Q: What surface does this 77-residue minibinder cover on its target, a deacetylase PdaC domain-containing protein from Flammeovirgaceae?

Target: MKLFSLLYFVVVLFNPFSGSSPTLPENNISIIKRGFNKNYPQLSYQLNISYPEILDENHEKHYELNLAVQKIMSAAITDFQGKLQKKGNASNFGYSYLNLDYNICRQYHGVLSVKFEKRTFYSGSGLKNPIDLSKTINYDVSRNRFIYIGDLFKPEVDYSKDLINYINSKYGCKFESPAVLNNFCIESTDLVIIIDDSEKNQNNKNVCENEIRIPWIDIEDILDEDNVGYKFLKGIKK

Starting binder: MTQEQQAQLYAQFLIKLMKTDESADEVITEVLRENGYSDEFVEKVLEELKKRGYDEDNEFETADKAAFIVDELLKKQ

This is the structural model for those sequences.
């Protein structure tokens, strides 16, 4: 047996580049709506929780995503209970409640974007009720990592300046800090910036929408097509 | 444990205590096993929790004390 001709065997051995790099299969995650309710009649409050249970392509719980969901739930529940104790709620003024629910902003091309909506009501507290706050999860399923606002944009672009200027000029907002950009949804046609009541700070007298919609086509030229942006841009242009 | 790891363990205890009708001992055992702790370590956590006492009907107290005890026992190694 000839071991091989060097030219023939080298061509065969080095032809692993005839295809692209091995592409991971497009990961299909499944999302199951779960929930529970707890009632504490002696303390006159209740919890109504809905959350996504996220399964990987093997139908097993996705570790990182379900941990992130559990952290959002526990933070919401613990904060609500702590404020009830601190305010000294009187049970004879009716029930206080925490409602937590979610919406899928996008599940497409290996991107998962989820918005959690927390509504709290503190009976007899003197607080301005109800209080609405949102949290988001944005995840690159293919790369198994979370997506932060800066990951959407070319590294040479000052995206925060551009986005803040867009928001302030188009919606009449007066934001100065890029921190308001940290809470966002990826939707099919829009980047949606979520503005909580705390960001509307009464000291600033900021009269602004709770959700700021920035069409992807308006910011297309600053998006990083080689990172997360490429994957969902193909879906966006439909 | 880091503060983030302790907070994650607290969250796992709290949510499972609220979702199920299982006893605190069952919940703590299951969560710790899922996180890769040995049965010997789990028994130490349960023993210490019983020794300090807790209100079984208070999911917040149970989760907080269990996560704190895990952190203390790891630091003694």

A: It covers a target helix running through L67, K71, S74, I77 and Q81, and neighbouring strands bearing F36, K38 and Y40. The structures are computed rather than measured, so every effect on binding is a prediction. Each step makes substitutions in the best binder so far, the template.

Q: Binder E4 forms a salt bridge with target K71, while Q8 grazes target L67 and K71. E4K with Q8N: gain, loss, or wash?

A: A large predicted loss. No reliable pose emerges. Lysine may repel target K71, though Q8N could contribute.

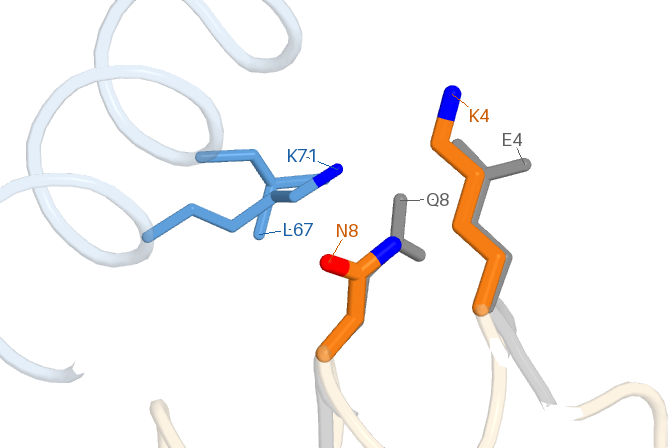
E4K and Q8N overlaid on the template's pose, with old side chains gray, new ones orange, and target L67 and K71 blue. Dashes in these pictures mark polar contacts in a single prediction; a bond that most other predictions lack is treated as absent in the text.

Q: Binder I15 rests against target F36, M73 and S74. Is I15V predicted to bind better?

A: No, predicted worse. Valine keeps M73 and S74 but loses F36, probably filling the space less well.

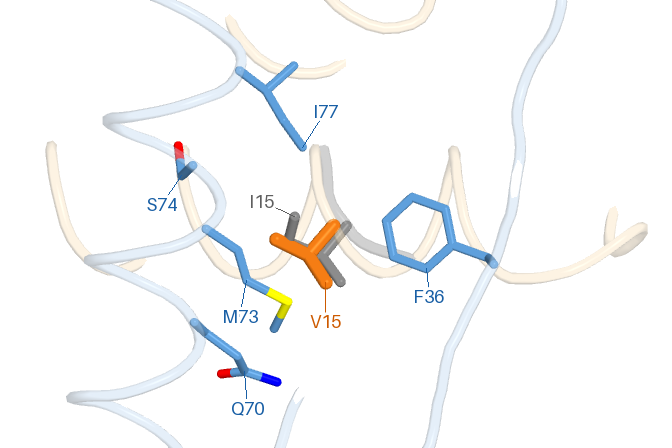
I15V beside target F36, M73 and S74.

Q: Take those residues again, E4 paired with target K71 and I15 against target F36, M73 and S74. Is complex formation favoured by E4W with I15W?

A: Strongly disfavoured in the prediction, with no convincing pose. Tryptophan cannot form the salt bridge and may be too bulky at position 15.

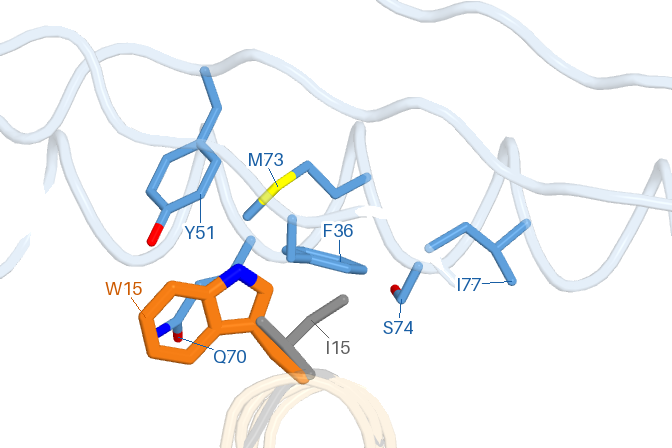
I15W overlaid on the template's pose near target F36, M73 and S74.

Q: Binder M18 touches target F36, L47 and I77, and F60 touches target I77 and Q81. Does M18V with F60V raise, lower, or preserve binding?

A: It raises predicted binding, and this becomes the template. V18 keeps only F36, and V60 only Q81. Binder L14 gains target I77, I15 trades target F36 for Q70, and L17 makes a backbone hydrogen bond to target K38. Smaller side chains may let their neighbours settle in.

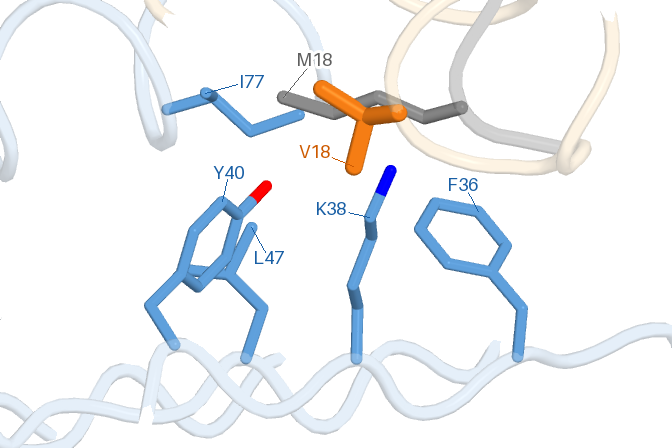
M18V beside target F36, L47 and I77.

Q: Binder L14 now lies against target S74 and I77. Good or bad for binding: L14N?

A: Predicted to be very bad, with no dependable pose. A polar amide is probably a poor partner for the hydrophobic I77.

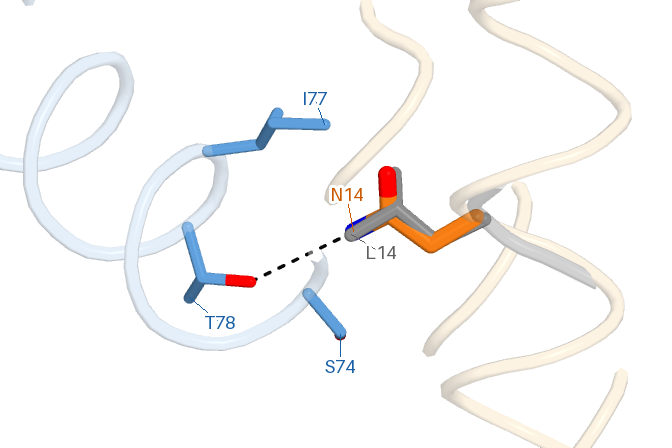
L14N beside target S74, I77 and T78.

Q: Would L14Y, at that same contact with target S74 and I77, make the binder better?

A: Probably not; predicted binding is far worse. Tyrosine reaches target Y40, L47 and I77, hydrogen-bonding to Y40, but the binder shifts. Its E4 loses the bridge to target K71, and its Y10 the hydrogen bond to target T78. Despite the new contacts, the ring seems too large for leucine's place.

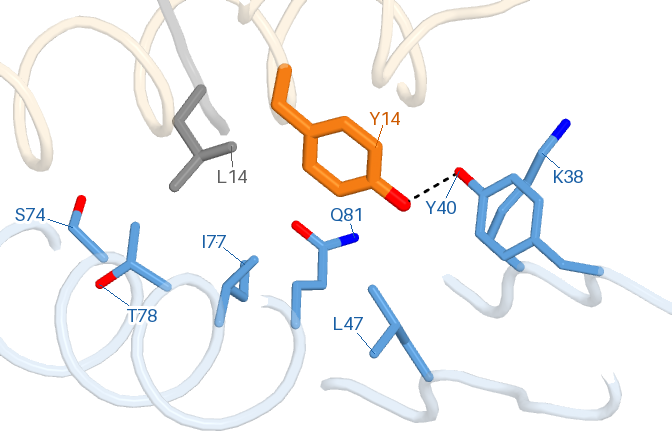
L14Y beside target Y40, L47 and I77.

Q: Binder loop residue K19 touches target F36 and hydrogen-bonds to Y51, while D64, in the binder's fourth helix, has no stable contact. K19A with D64A: gain, loss, or wash?

A: A predicted gain, and both enter the template. A19 keeps F36 but loses the hydrogen bond, and A64 still has no steady partner. The contacts don't explain the improvement.

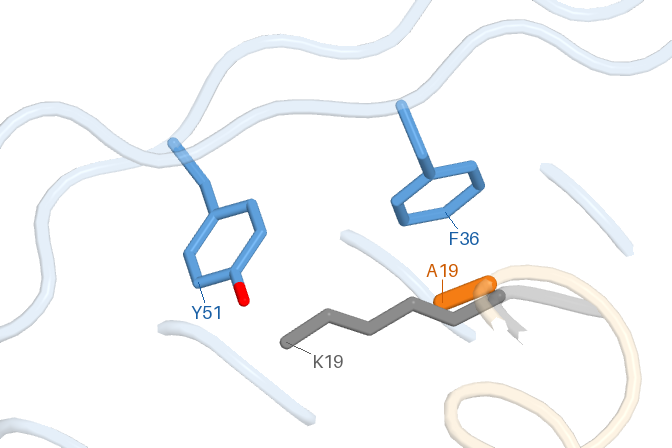
K19A beside target F36 and Y51.

Q: Binder I15 now meets target Q70 and M73, and A19 meets target F36. Is I15L with A19V predicted to bind better?

A: No, predicted worse. Those contacts persist, and binder V18 adds a backbone hydrogen bond to target K38. Side-chain shape may matter, but the contacts offer no clear cause.

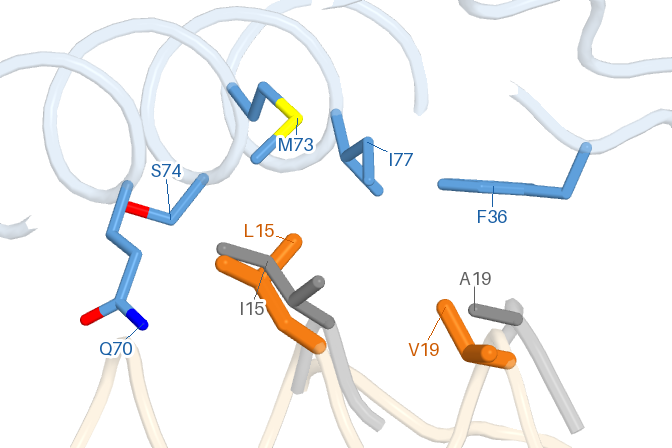
I15L and A19V beside target F36, Q70 and M73.

Q: Binder A11 sits against target Q70, and V60 against target Q81. Is complex formation favoured by A11V with V60E?

A: Heavily disfavoured, by prediction, and the pose becomes uncertain. Valine might crowd the target helix, or glutamate might bring charge to a spot suited to nonpolar packing.

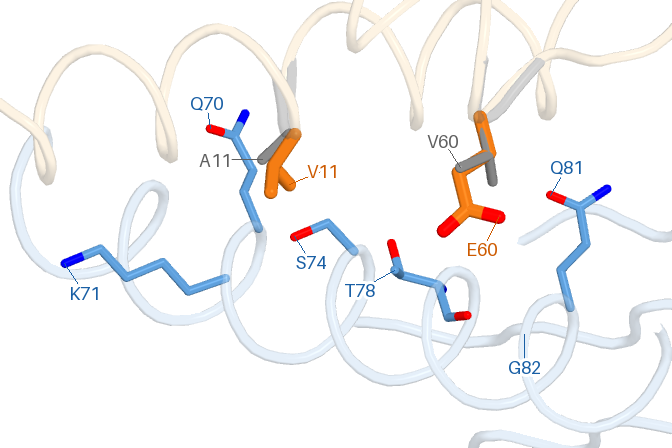
A11V and V60E overlaid on the template's pose near target Q70 and Q81.

Q: Binder Q12 just brushes target L67 and Q70, while L14 leans on target S74 and I77. Consider Q12N with L14A. Does it raise, lower, or preserve binding?

A: It sharply lowers predicted binding, leaving no reliable pose. Losing leucine's packing is the likelier cause, given the other substitutions there, though Q12N may share the blame.

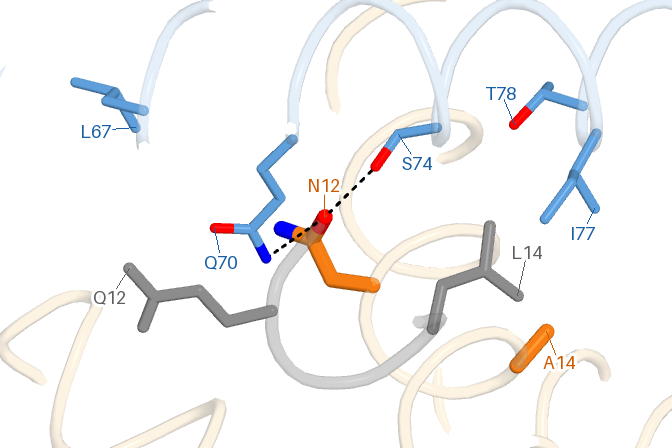
Q12N and L14A beside target L67, Q70, S74 and I77.

Q: Binder V18 touches target F36, and V60 target Q81. Good or bad for binding: reverting with V18M and V60F?

A: Very bad, in the prediction. Both regain target I77 and M18 regains target L47, but binder L14 loses I77 and E59 stops packing against target Y40. The larger pair may displace more useful contacts.

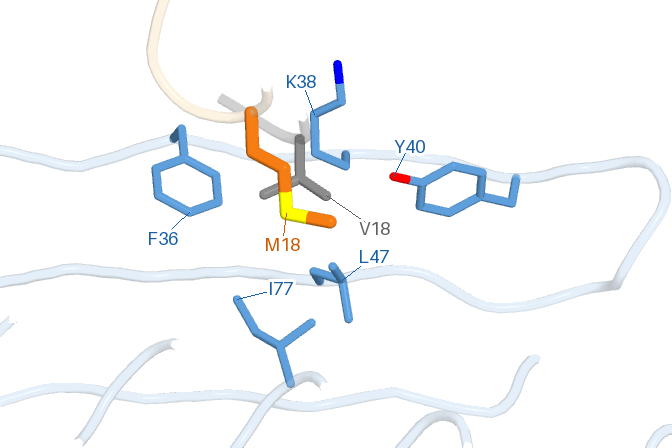
V18M beside target F36, L47 and I77.

Q: Binder Y10 hydrogen-bonds to target T78, and A19 rests on target F36. Would Y10A with A19E make the binder better?

A: Probably not; modelled binding is worse. A10 has no lasting contact, while E19 keeps F36 and hydrogen-bonds to target Y51. Losing tyrosine may be costly, or position 19 may prefer a small residue.

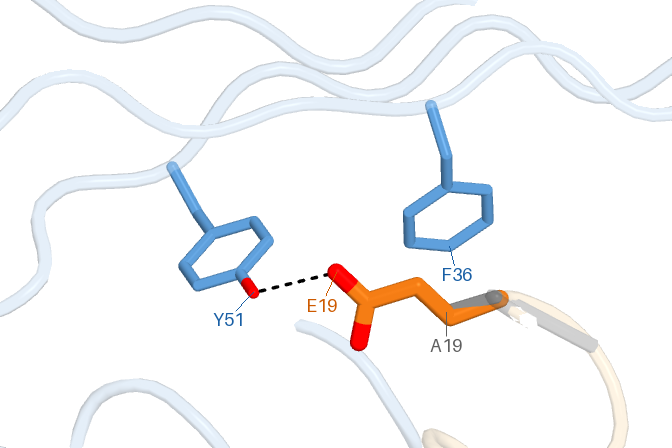
A19E beside target F36 and Y51.

Q: Binder E4 now lacks a steady contact. E59 forms a salt bridge with target K38, and both hydrogen-bonds to and lies against target Y40. E4V with E59D: gain, loss, or wash?

A: A predicted wash, so the template stays. V4 remains unengaged, and D59 keeps glutamate's interactions, suggesting that the shorter acid suffices.

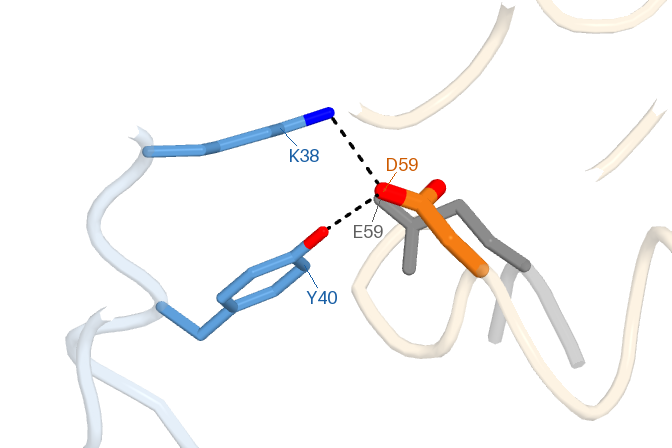
E59D beside target K38 and Y40.

Q: Binder Q8 lies against target L67. Is Q8D predicted to bind better?

A: Yes, predicted better, and it joins the template. D8 keeps L67 and forms a salt bridge with target K71. Binder A11, Q12 and I15 gain target K71, L67 and S74, respectively. The charge pair probably anchors the binder's first helix.

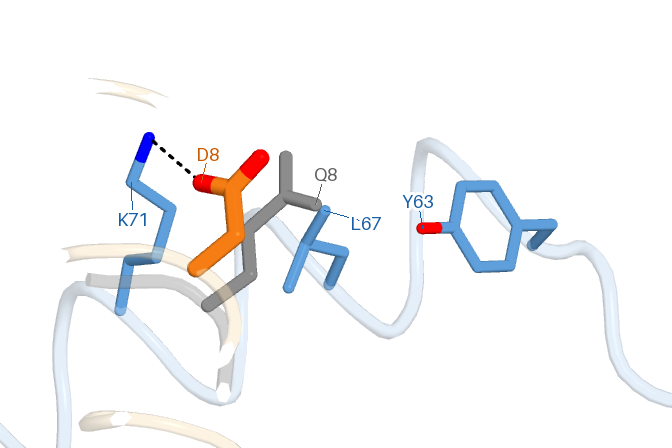
Q8D beside target Y63, L67 and K71.

Q: Binder I15 contacts target Q70, M73 and S74, and V60 contacts target Q81. Is complex formation favoured by I15S with V60N?

A: It is predicted to be strongly disfavoured. S15 keeps only Q70, hydrogen-bonding to its backbone, and N60 hydrogen-bonds to Q81. Binder L14 loses target I77, and Y10 its hydrogen bond to target T78. The new polar bonds apparently cannot replace nonpolar packing.

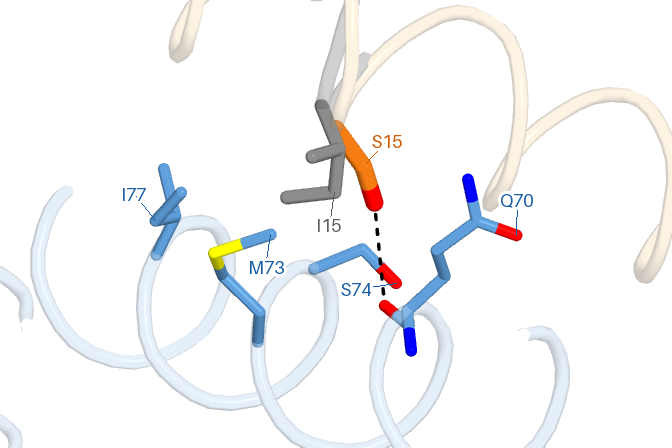
I15S beside target Q70, M73 and S74.

Q: Which design comes out best overall?

A: The one carrying Q8D, M18V, K19A, V60 in place of F60, and D64A. It is predicted to bind far better than the start, with a confidently modelled interface.

Final binder: MTQEQQADLYAQFLIKLVATDESADEVITEVLRENGYSDEFVEKVLEELKKRGYDEDNEVETAAKAAFIVDELLKKQ

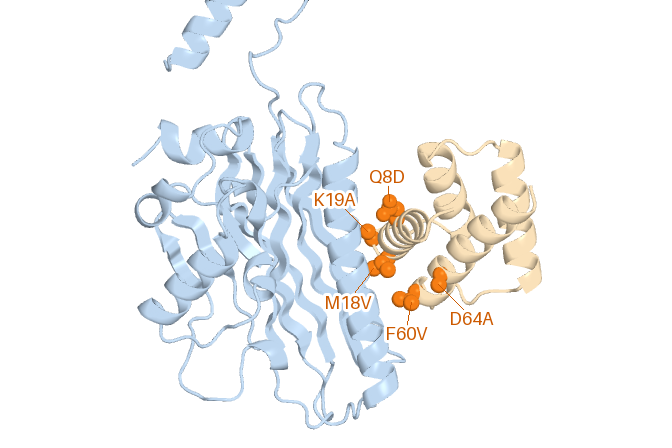
The final complex, with the target pale blue, the binder pale orange and substituted side chains as orange spheres.

Q: What does this target want from a binder?

A: The predictions favour medium-sized hydrophobic residues at the centre: binder L14 against target S74 and I77, and I15 against target Q70, M73 and S74. Around them, they favour acids facing lysines, with D8 at target K71 and glutamate or aspartate at binder position 59 for target K38 and Y40.

Evidence from paired substitutions is less direct, but supports compact binder residues at A11, V18, A19 and V60, and keeping Y10 for target T78. The predictions argue against polar, shrunken or aromatic replacements at binder positions 14 and 15, and against a bulky pair at 18 and 60, even when these bring new contacts.